# Mutating an antibody Fv against an FHA domain-containing protein

The target is an FHA domain-containing protein from Pseudomonadota.

Target sequence: MASLSQLVDSVVVTTFEVDKPEVRVGRRADNDIRIDEISVSGHHALIECVANAYLEGTVDYYITDRSSTNGTFVNDLRISDRQRLNSGDRVRIGWNEFRFVDEDESAMEKTAYILD

Starting Fv, numbered sequentially along each chain: VH: QVQLVQSGGEVKKPGASVKVSCKASGYTFTNFLISWVRQAPGQGLEWMGWIHFSKGFTNYEQKFQGRVTMTTDTSTGTAYMELRSLTSDDTAVYYCARTPLPTYEHPGIAAMDVWGQGTTVTVSS VL: DIQLTQSPDSLAVSLGERATINCKSSQSLFNEDYDKDFLAWYQQKPGQPPKLLIYWASTRESGVPDRFSGSGSGTDFTLTISSLQAEDVAVYYCQQNHNGLFTFGGGTKVDIK

The predicted pose of the binder on its target:
Amino acid sequence: MASLSQLVDSVVVTTFEVDKPEVRVGRRADNDIRIDEISVSGHHALIECVANAYLEGTVDYYITDRSSTNGTFVNDLRISDRQRLNSGDRVRIGWNEFRFVDEDESAMEKTAYILD
Amino acid sequence: QVQLVQSGGEVKKPGASVKVSCKASGYTFTNFLISWVRQAPGQGLEWMGWIHFSKGFTNYEQKFQGRVTMTTDTSTGTAYMELRSLTSDDTAVYYCARTPLPTYEHPGIAAMDVWGQGTTVTVSS
Amino acid sequence: DIQLTQSPDSLAVSLGERATINCKSSQSLFNEDYDKDFLAWYQQKPGQPPKLLIYWASTRESGVPDRFSGSGSGTDFTLTISSLQAEDVAVYYCQQNHNGLFTFGGGTKVDIK
């Protein structure tokens, strides 16, 4: 299960589910995640959910910019190509900040480390 | 009147850093980007990146990732660009320039409408 | 990322004659949210910062003389100076905005013949 949570001053104000093979992100109403804010392009970004060939039952997530005006950023870096999303990544779409969470990746990461 | 006034020229040694200031006046800062553009002697214009003046979000050109830091001080209306690990290839005039963002009443122009006077940075041994 | 190619690199034109500068983009510059091509033109005289002439491919910035005009769409754009004046000796740059990036063409130097 994955989500994209919008942040305002580091506080989650809205959470969107990433629950389709292709999740369209943009300002226009035909997107799966609609961000009705003027800095967001009508068809801004695409999040893809791809079955992992090596870890059966898991999904990898990718984000692509769809020729937006203001760009798409992952961890403060503008993306120019298809970019893998990891749990905890910060995503910026226009002037809108989000946190991406992949609960399966987070659970696996937690199990793999015994750290305090 | 709308103005961007930059700090004075600087001479630096290789490996040093430079921080150029750009003071904005005569307009409301909240709906503008500040771009930094440089021009080496006899060369064309090279866009380095922009910063959203009020929100502080940055966007750096790949060539400068890891070497540049852009900041703003909204209380003084000043933008800053810091370039680290200087080499002789960084000898250039550095400009700040603004871009209006779209609003419901003012569509964006996707261009730099007001430019600072430029700051000459010379990097030599 | 989008590349802009300007031609020619330099141009010599007699006073009062027409100067034509081309800018070609590797991808369409049409922005569907604004129904505009995001292509701008700048003039830079020696020792001066650049000055915005044209935005949205064909819209003149306030205070720019009527002899400057922009045309084109998609990937092919032209700056025209209908009657070259002595004060028009400069380097001209095209610029695009796409995917958060601002990119300049290589410049075209215009001189009097």
């Amino acid at each position: 299960m994955a989500s994209l949570s919008q942040l305002v001053d580091s506080v989650v104000v809205t959470t969107f589910e990433v629950d389709k093979p292709e999740v369209r992100v943009g300002r226009r109403a035909d997107n799966d995640i609609r961000i009705d804010e003027i800095s967001v392009s009508g068809h801004h970004a695409l999040i893809e959910c791809v079955a992992n060939a090596y870890l059966e039952g898991t999904v990898d997530y990718y984000i692509t910019d769809r020729s937006s005006t203001n760009g798409t950023f992952v961890n403060d870096l503008r993306i120019s190509d298809r970019q893998r999303l990891n749990s905890g990544d910060r995503v910026r779409i226009g002037w809108n900040e989000f946190r991406f969470v992949d609960e399966d990746e987070s659970a696996m990461e937690k199990t793999a480390y015994i750290l305090d | 009147q709308v103005q961007l006034v930059q700090s004075g020229g600087e001479v630096k040694k290789p490996g040093a850093s430079v921080k150029v200031s750009c003071k904005a006046s005569g307009y409301t800062f909240t709906n503008f980007l500040i771009s930094w553009v440089r021009q080496a002697p006899g060369q064309g214009l090279e866009w380095m990146g922009w910063i959203h003046f009020s929100k502080g979000f940055t966007n750096y050109e790949q060539k400068f990732q890891g070497r540049v830091t852009m900041t703003t001080d909204t209380s003084t209306g000043t933008a800053y660009m810091e370039l680290r690990s200087l080499t002789s290839d960084d000898t250039a005039v550095y400009y700040c320039a603004r871009t209006p963002l779209p609003t419901y009443e003012h569509p964006g122009i996707a261009a730099m409408d007001v430019w600072g006077q430029g700051t000459t940075v010379t990097v030599s041994s | 990322d989008i590349q802009l190619t300007q031609s020619p690199d330099s141009l010599a034109v007699s006073l009062g004659e027409r100067a034509t500068i081309n800018c070609k983009s590797s991808q369409s510059l049409f922005n569907e949210d604004y129904d505009k091509d995001f292509l701008a033109w700048y003039q830079q005289k020696p020792g001066q910062p650049p000055k915005l002439l044209i935005y949205w491919a064909s819209t003149r910035e306030s205070g720019v003389p009527d002899r400057f005009s922009g045309s084109g769409s998609g990937t092919d754009f032209t700056l025209t100076i209908s009657s070259l004046q002595a004060e028009d000796v400069a380097v001209y740059y095209c610029q695009q905005n796409h995917n958060g990036l601002f990119t300049f063409g290589g410049g075209t130097k215009v001189d009097i013949k």

Every structure here is predicted, and every outcome is computed from those structures rather than measured.

## Trial 1: VL G100D and L101T

With the starting design as our reference, we try VL G100D and L101T, and the modelled interface deteriorates. D100 keeps the backbone hydrogen bond to target T69 and adds a salt bridge to target R78, which T101 still touches. However, VL H98 stops packing against target S67, and VL E32 loses its hydrogen bond to target H43. We cannot assign the cost to either mutation alone.

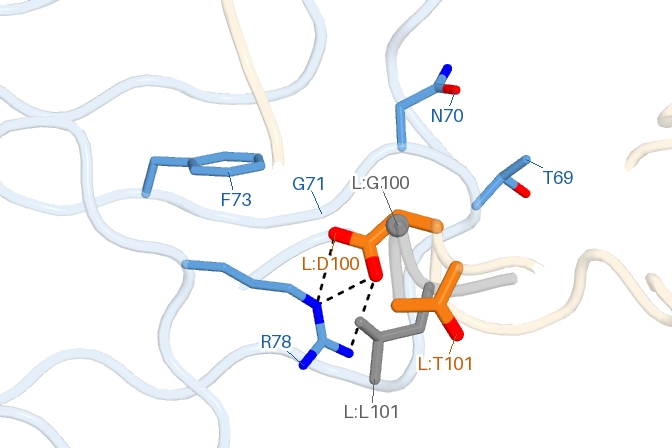
VL G100D and L101T near target T69 and R78, with old side chains gray, new ones orange and target residues blue. The close-ups each come from a single predicted structure, whose polar contacts are dashed; some don't hold up in repeat predictions, and the text doesn't count them.

## Trial 2: VH N59Y

VH N59Y is predicted to diminish binding sharply. The asparagine rests against target F73, whereas the tyrosine lies against target R78. Farther away, VL D33 loses its salt bridge to target R27, suggesting that the larger ring shifts how the Fv sits.

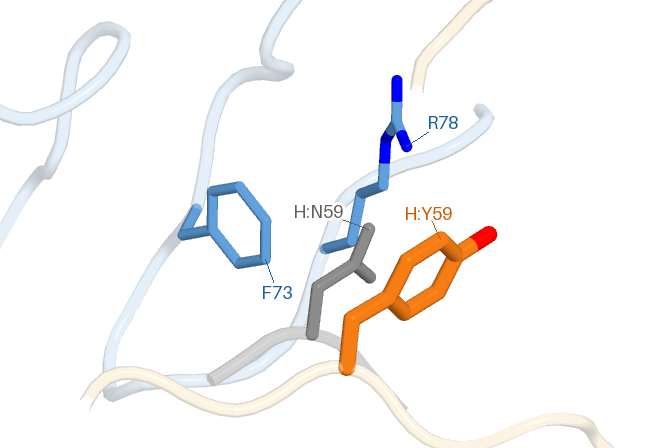
VH N59Y with target F73 and R78.

## Trial 3: VH F57E

Next comes VH F57E, which is predicted to be deleterious. Phenylalanine spans target R92, W95 and E97. Glutamate forms a salt bridge with R92, but gives up W95 and brings negative charge close to target D76 and E97. Those costs probably outweigh the new charge pair.

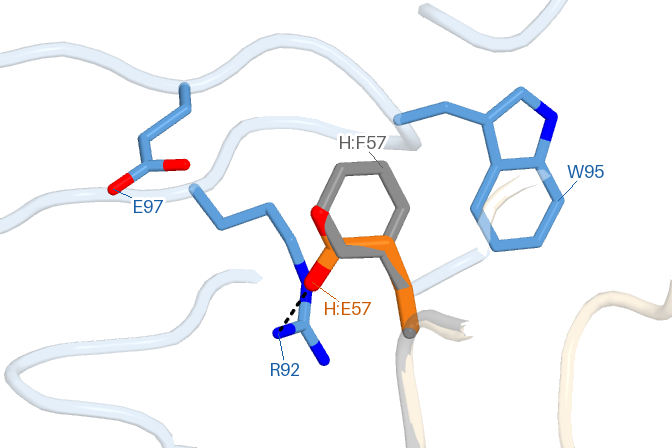
VH F57E beside target R92, W95 and E97.

## Trial 4: VL F38H

With VL F38H, the modelled interface deteriorates. Either ring only grazes target T69, so the direct contacts explain little. The cost may be indirect, since VL H98 no longer packs against target S67.

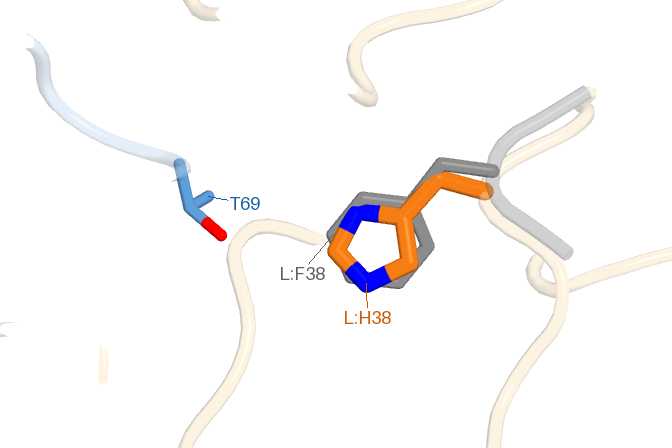
VL F38H near target T69.

## Trial 5: VL D33L

VL D33L is predicted to be strongly deleterious. Aspartate pairs with target R27, sits against target S41 and hydrogen-bonds to the backbone of target G42. Leucine has neither the charge nor a side-chain acceptor, and merely brushes this polar patch, which likely explains the loss.

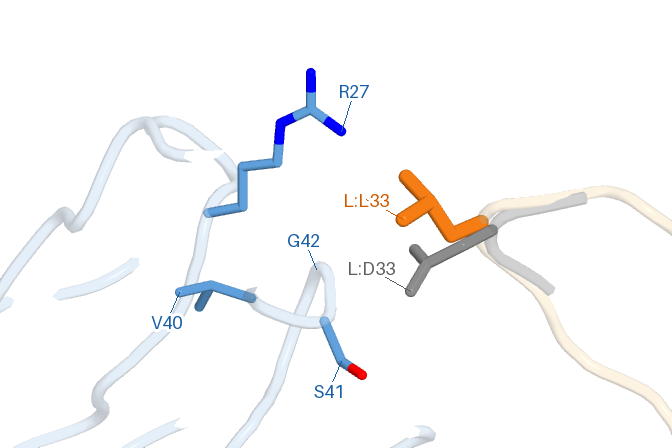
VL D33L with target R27, V40, S41 and G42.

## Trial 6: VL N99H and L101Q

Together, VL N99H and L101Q are predicted to diminish binding greatly. N99 nestles against target D65 and hydrogen-bonds to the target backbone at S68 and I79. Histidine trades these for contact with target S67 and a backbone hydrogen bond to target R78. Q101 still meets R78, so suspicion falls on position 99, though this trial does not isolate it.

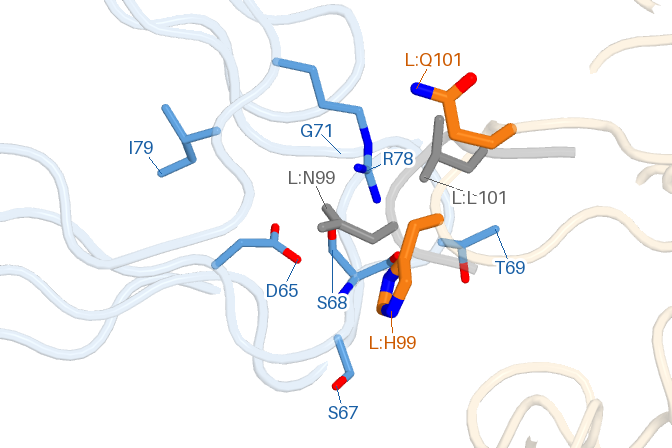
VL N99H and L101Q among target D65, S67, S68, R78 and I79.

## Trial 7: VL N99W

Now we make VL N99W alone, and the modelled interface deteriorates markedly. Tryptophan touches and hydrogen-bonds to target S67, but the asparagine's links to target D65, S68 and I79 disappear. A bulky ring probably keeps this VL loop from settling against the target backbone.

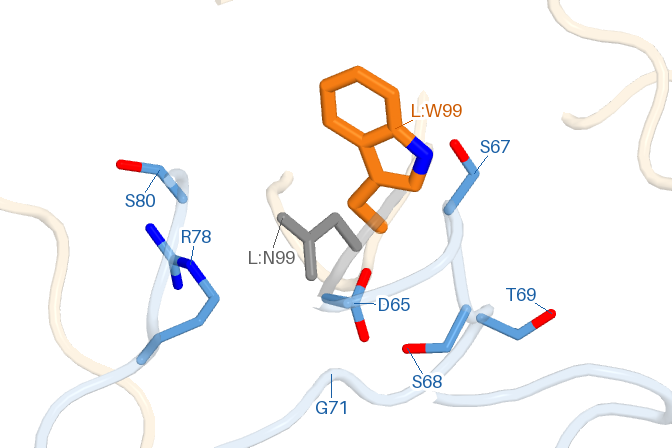
VL N99W near target D65, S67 and S68.

## Trial 8: VL Y34H

VL Y34H is predicted to be neutral. Neither side chain touches the target consistently, which fits the lack of effect. The reference keeps its tyrosine.

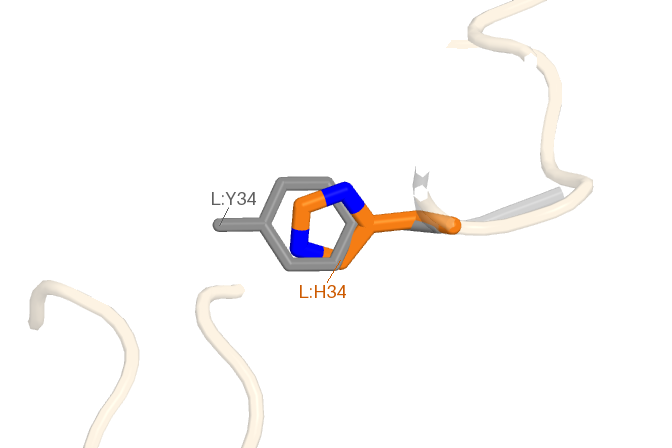
VL Y34H, with no target residue close enough to draw.

## Trial 9: VL N31Q

VL N31Q is predicted to boost binding. The longer amide keeps the hydrogen bond to target T69, while VL F38 now packs against T69 and VL N99 gains a backbone hydrogen bond to it. The extra reach may let these neighbours settle around the threonine. The bond from VL E32 to target H43 disappears here too, so it seems dispensable. We carry Q31 forward in the new reference.

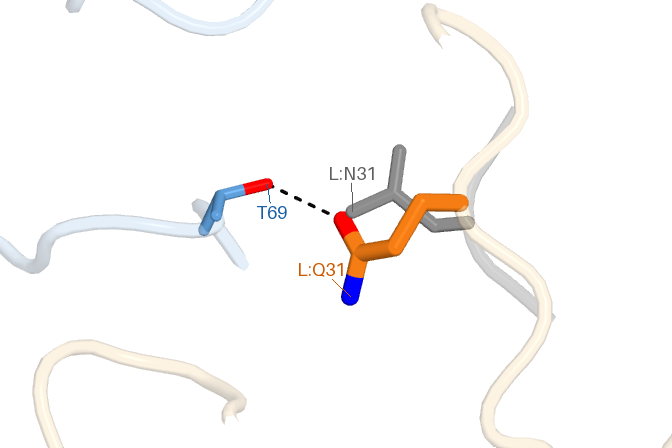
VL N31Q beside target T69.

## Trial 10: VL E32H and N99K

Combining VL E32H with N99K is predicted to be highly deleterious. Position 32 goes from grazing target R28 to no consistent contact. K99 keeps the backbone hydrogen bond to target S68 but loses the one to T69. Salt bridges also vanish from VL D1 to target R78 and from VL D33 to target R27 and R28. Added positive charge may suit these arginines poorly, though either mutation could be responsible.

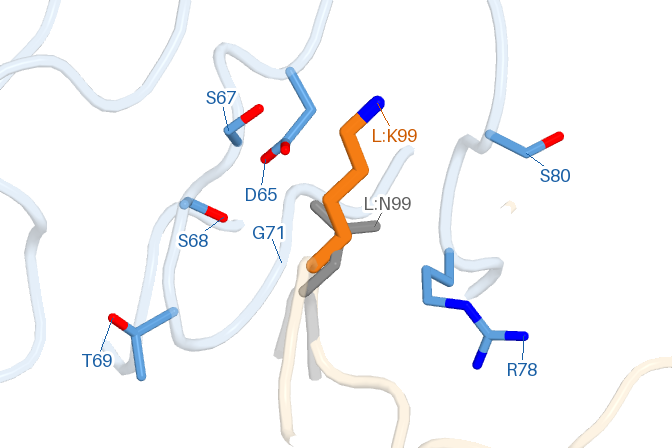
VL N99K with target D65, S67, S68 and T69.

## Trial 11: VL D33E and F38Y

The modelled interface deteriorates severely with VL D33E and F38Y. E33 still reaches target R27 and G42, but loses the aspartate's contacts with R28 and S41. Y38 leaves target T69, and VL N99 loses its backbone bond there. Even conservative mutations, taken together, appear to upset the fit.

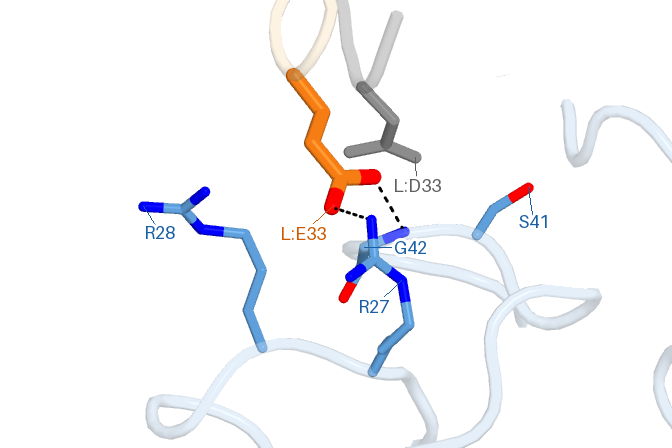
VL D33E beside target R27, R28, S41 and G42.

## Trial 12: VH L33F

VH L33F is predicted to diminish binding. Both side chains lie against target W95, but with phenylalanine, VH W50 loses target F73 and VL D1 loses its salt bridge to target R78. The added bulk may displace other parts of the Fv.

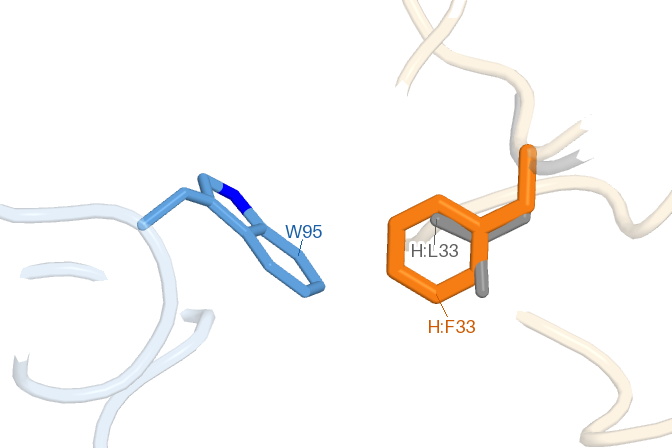
VH L33F next to target W95.

## Trial 13: VH P102D and A110F

We pair VH P102D with A110F in CDR-H3, and the modelled interface improves. D102 touches target I38, as proline does. F110 reaches target T69, where alanine makes no lasting contact, and VL Y34 joins it there. Meanwhile VL N99 loses its backbone bond to T69, and VL D33 its packing against target S41. Fuller enclosure of T69 plausibly explains the gain, but neither mutation is tested alone. Both enter the reference.

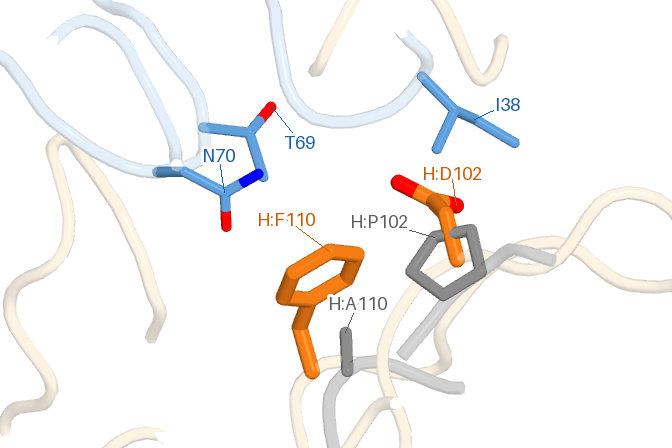
VH P102D and A110F with target I38, T69 and N70.

## Trial 14: VH F57Y and VL H98Y

VH F57Y plus VL H98Y is predicted to diminish binding steeply. Y57 keeps target R92 and W95 but loses E97, while Y98 touches target S67 without the histidine's hydrogen bond. VL N99 also loses its backbone bond to target S68, and VL Y34 leaves target T69. The disturbance seems to spread, and we cannot tell which tyrosine starts it.

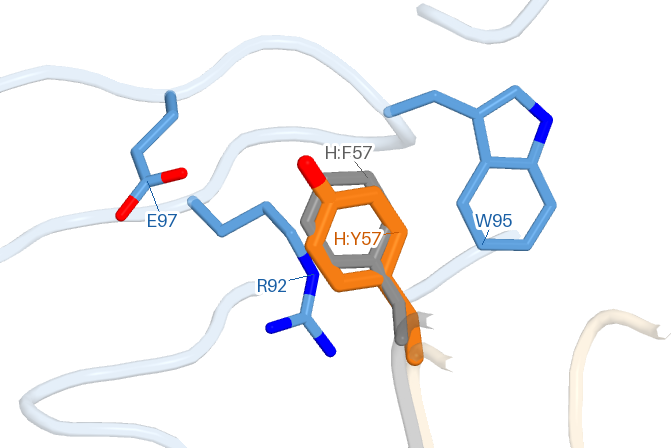
VH F57Y near target R92, W95 and E97.

## Trial 15: VL F38L

With VL F38L, the modelled interface holds roughly steady. Leucine only skims target T69, where phenylalanine packs, but VL D33 regains its contact with target S41. These changes may offset each other, and the reference keeps F38.

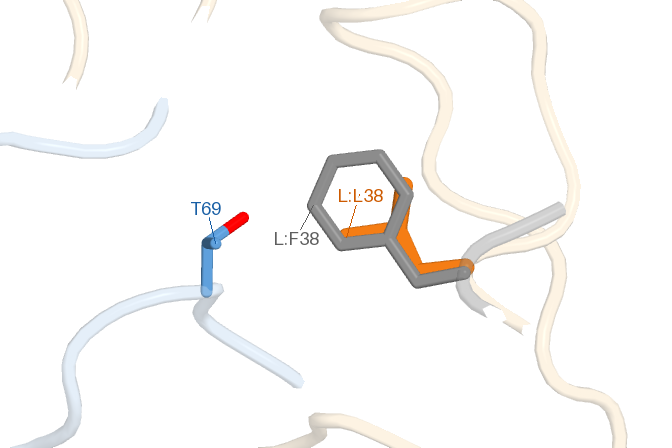
VL F38L beside target T69.

## The design with VL N31Q, VH P102D and VH A110F

The best design comes from trial 13 and carries these three mutations. Together they are predicted to boost binding greatly over the start.

Final sequence: VH: QVQLVQSGGEVKKPGASVKVSCKASGYTFTNFLISWVRQAPGQGLEWMGWIHFSKGFTNYEQKFQGRVTMTTDTSTGTAYMELRSLTSDDTAVYYCARTPLDTYEHPGIFAMDVWGQGTTVTVSS VL: DIQLTQSPDSLAVSLGERATINCKSSQSLFQEDYDKDFLAWYQQKPGQPPKLLIYWASTRESGVPDRFSGSGSGTDFTLTISSLQAEDVAVYYCQQNHNGLFTFGGGTKVDIK

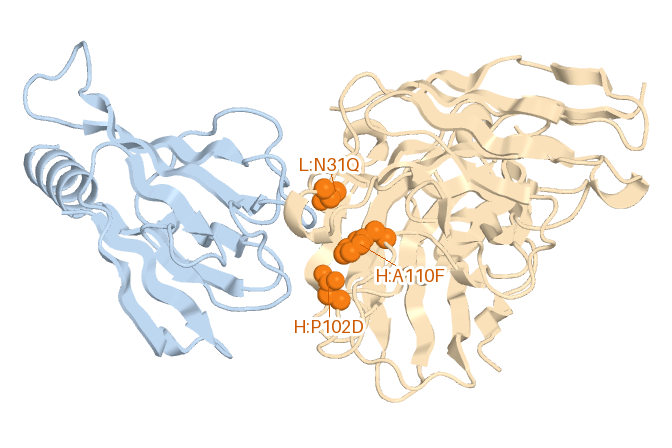
The final complex, with the target pale blue, the Fv pale orange, and VL N31Q, VH P102D and VH A110F as orange spheres.

So what does this target want? The predictions favor surrounding target T69, with glutamine at VL 31 for a hydrogen bond and aromatic packing from VH F110, tested only alongside VH D102. In that setting, VL 38 accepts phenylalanine or leucine. Along target S67 to T69, they favor retaining VL H98, the compact amide of N99, and G100. Every design with a larger residue at VL 99 fares far worse.

Around target F73 and W95, the preference is for hydrophobic contact from VH L33, W50 and F57, with a modest asparagine at VH 59. Near target R27 and G42, it is for a short, acidic hydrogen-bond acceptor, VL D33, whose bond to the G42 backbone persists in the final model.

The predictions argue against extra bulk at VH 33 or 59, an acid at VH 57 and a hydrophobic residue at VL 33. They also suggest that a new salt bridge is a poor trade when it costs existing packing.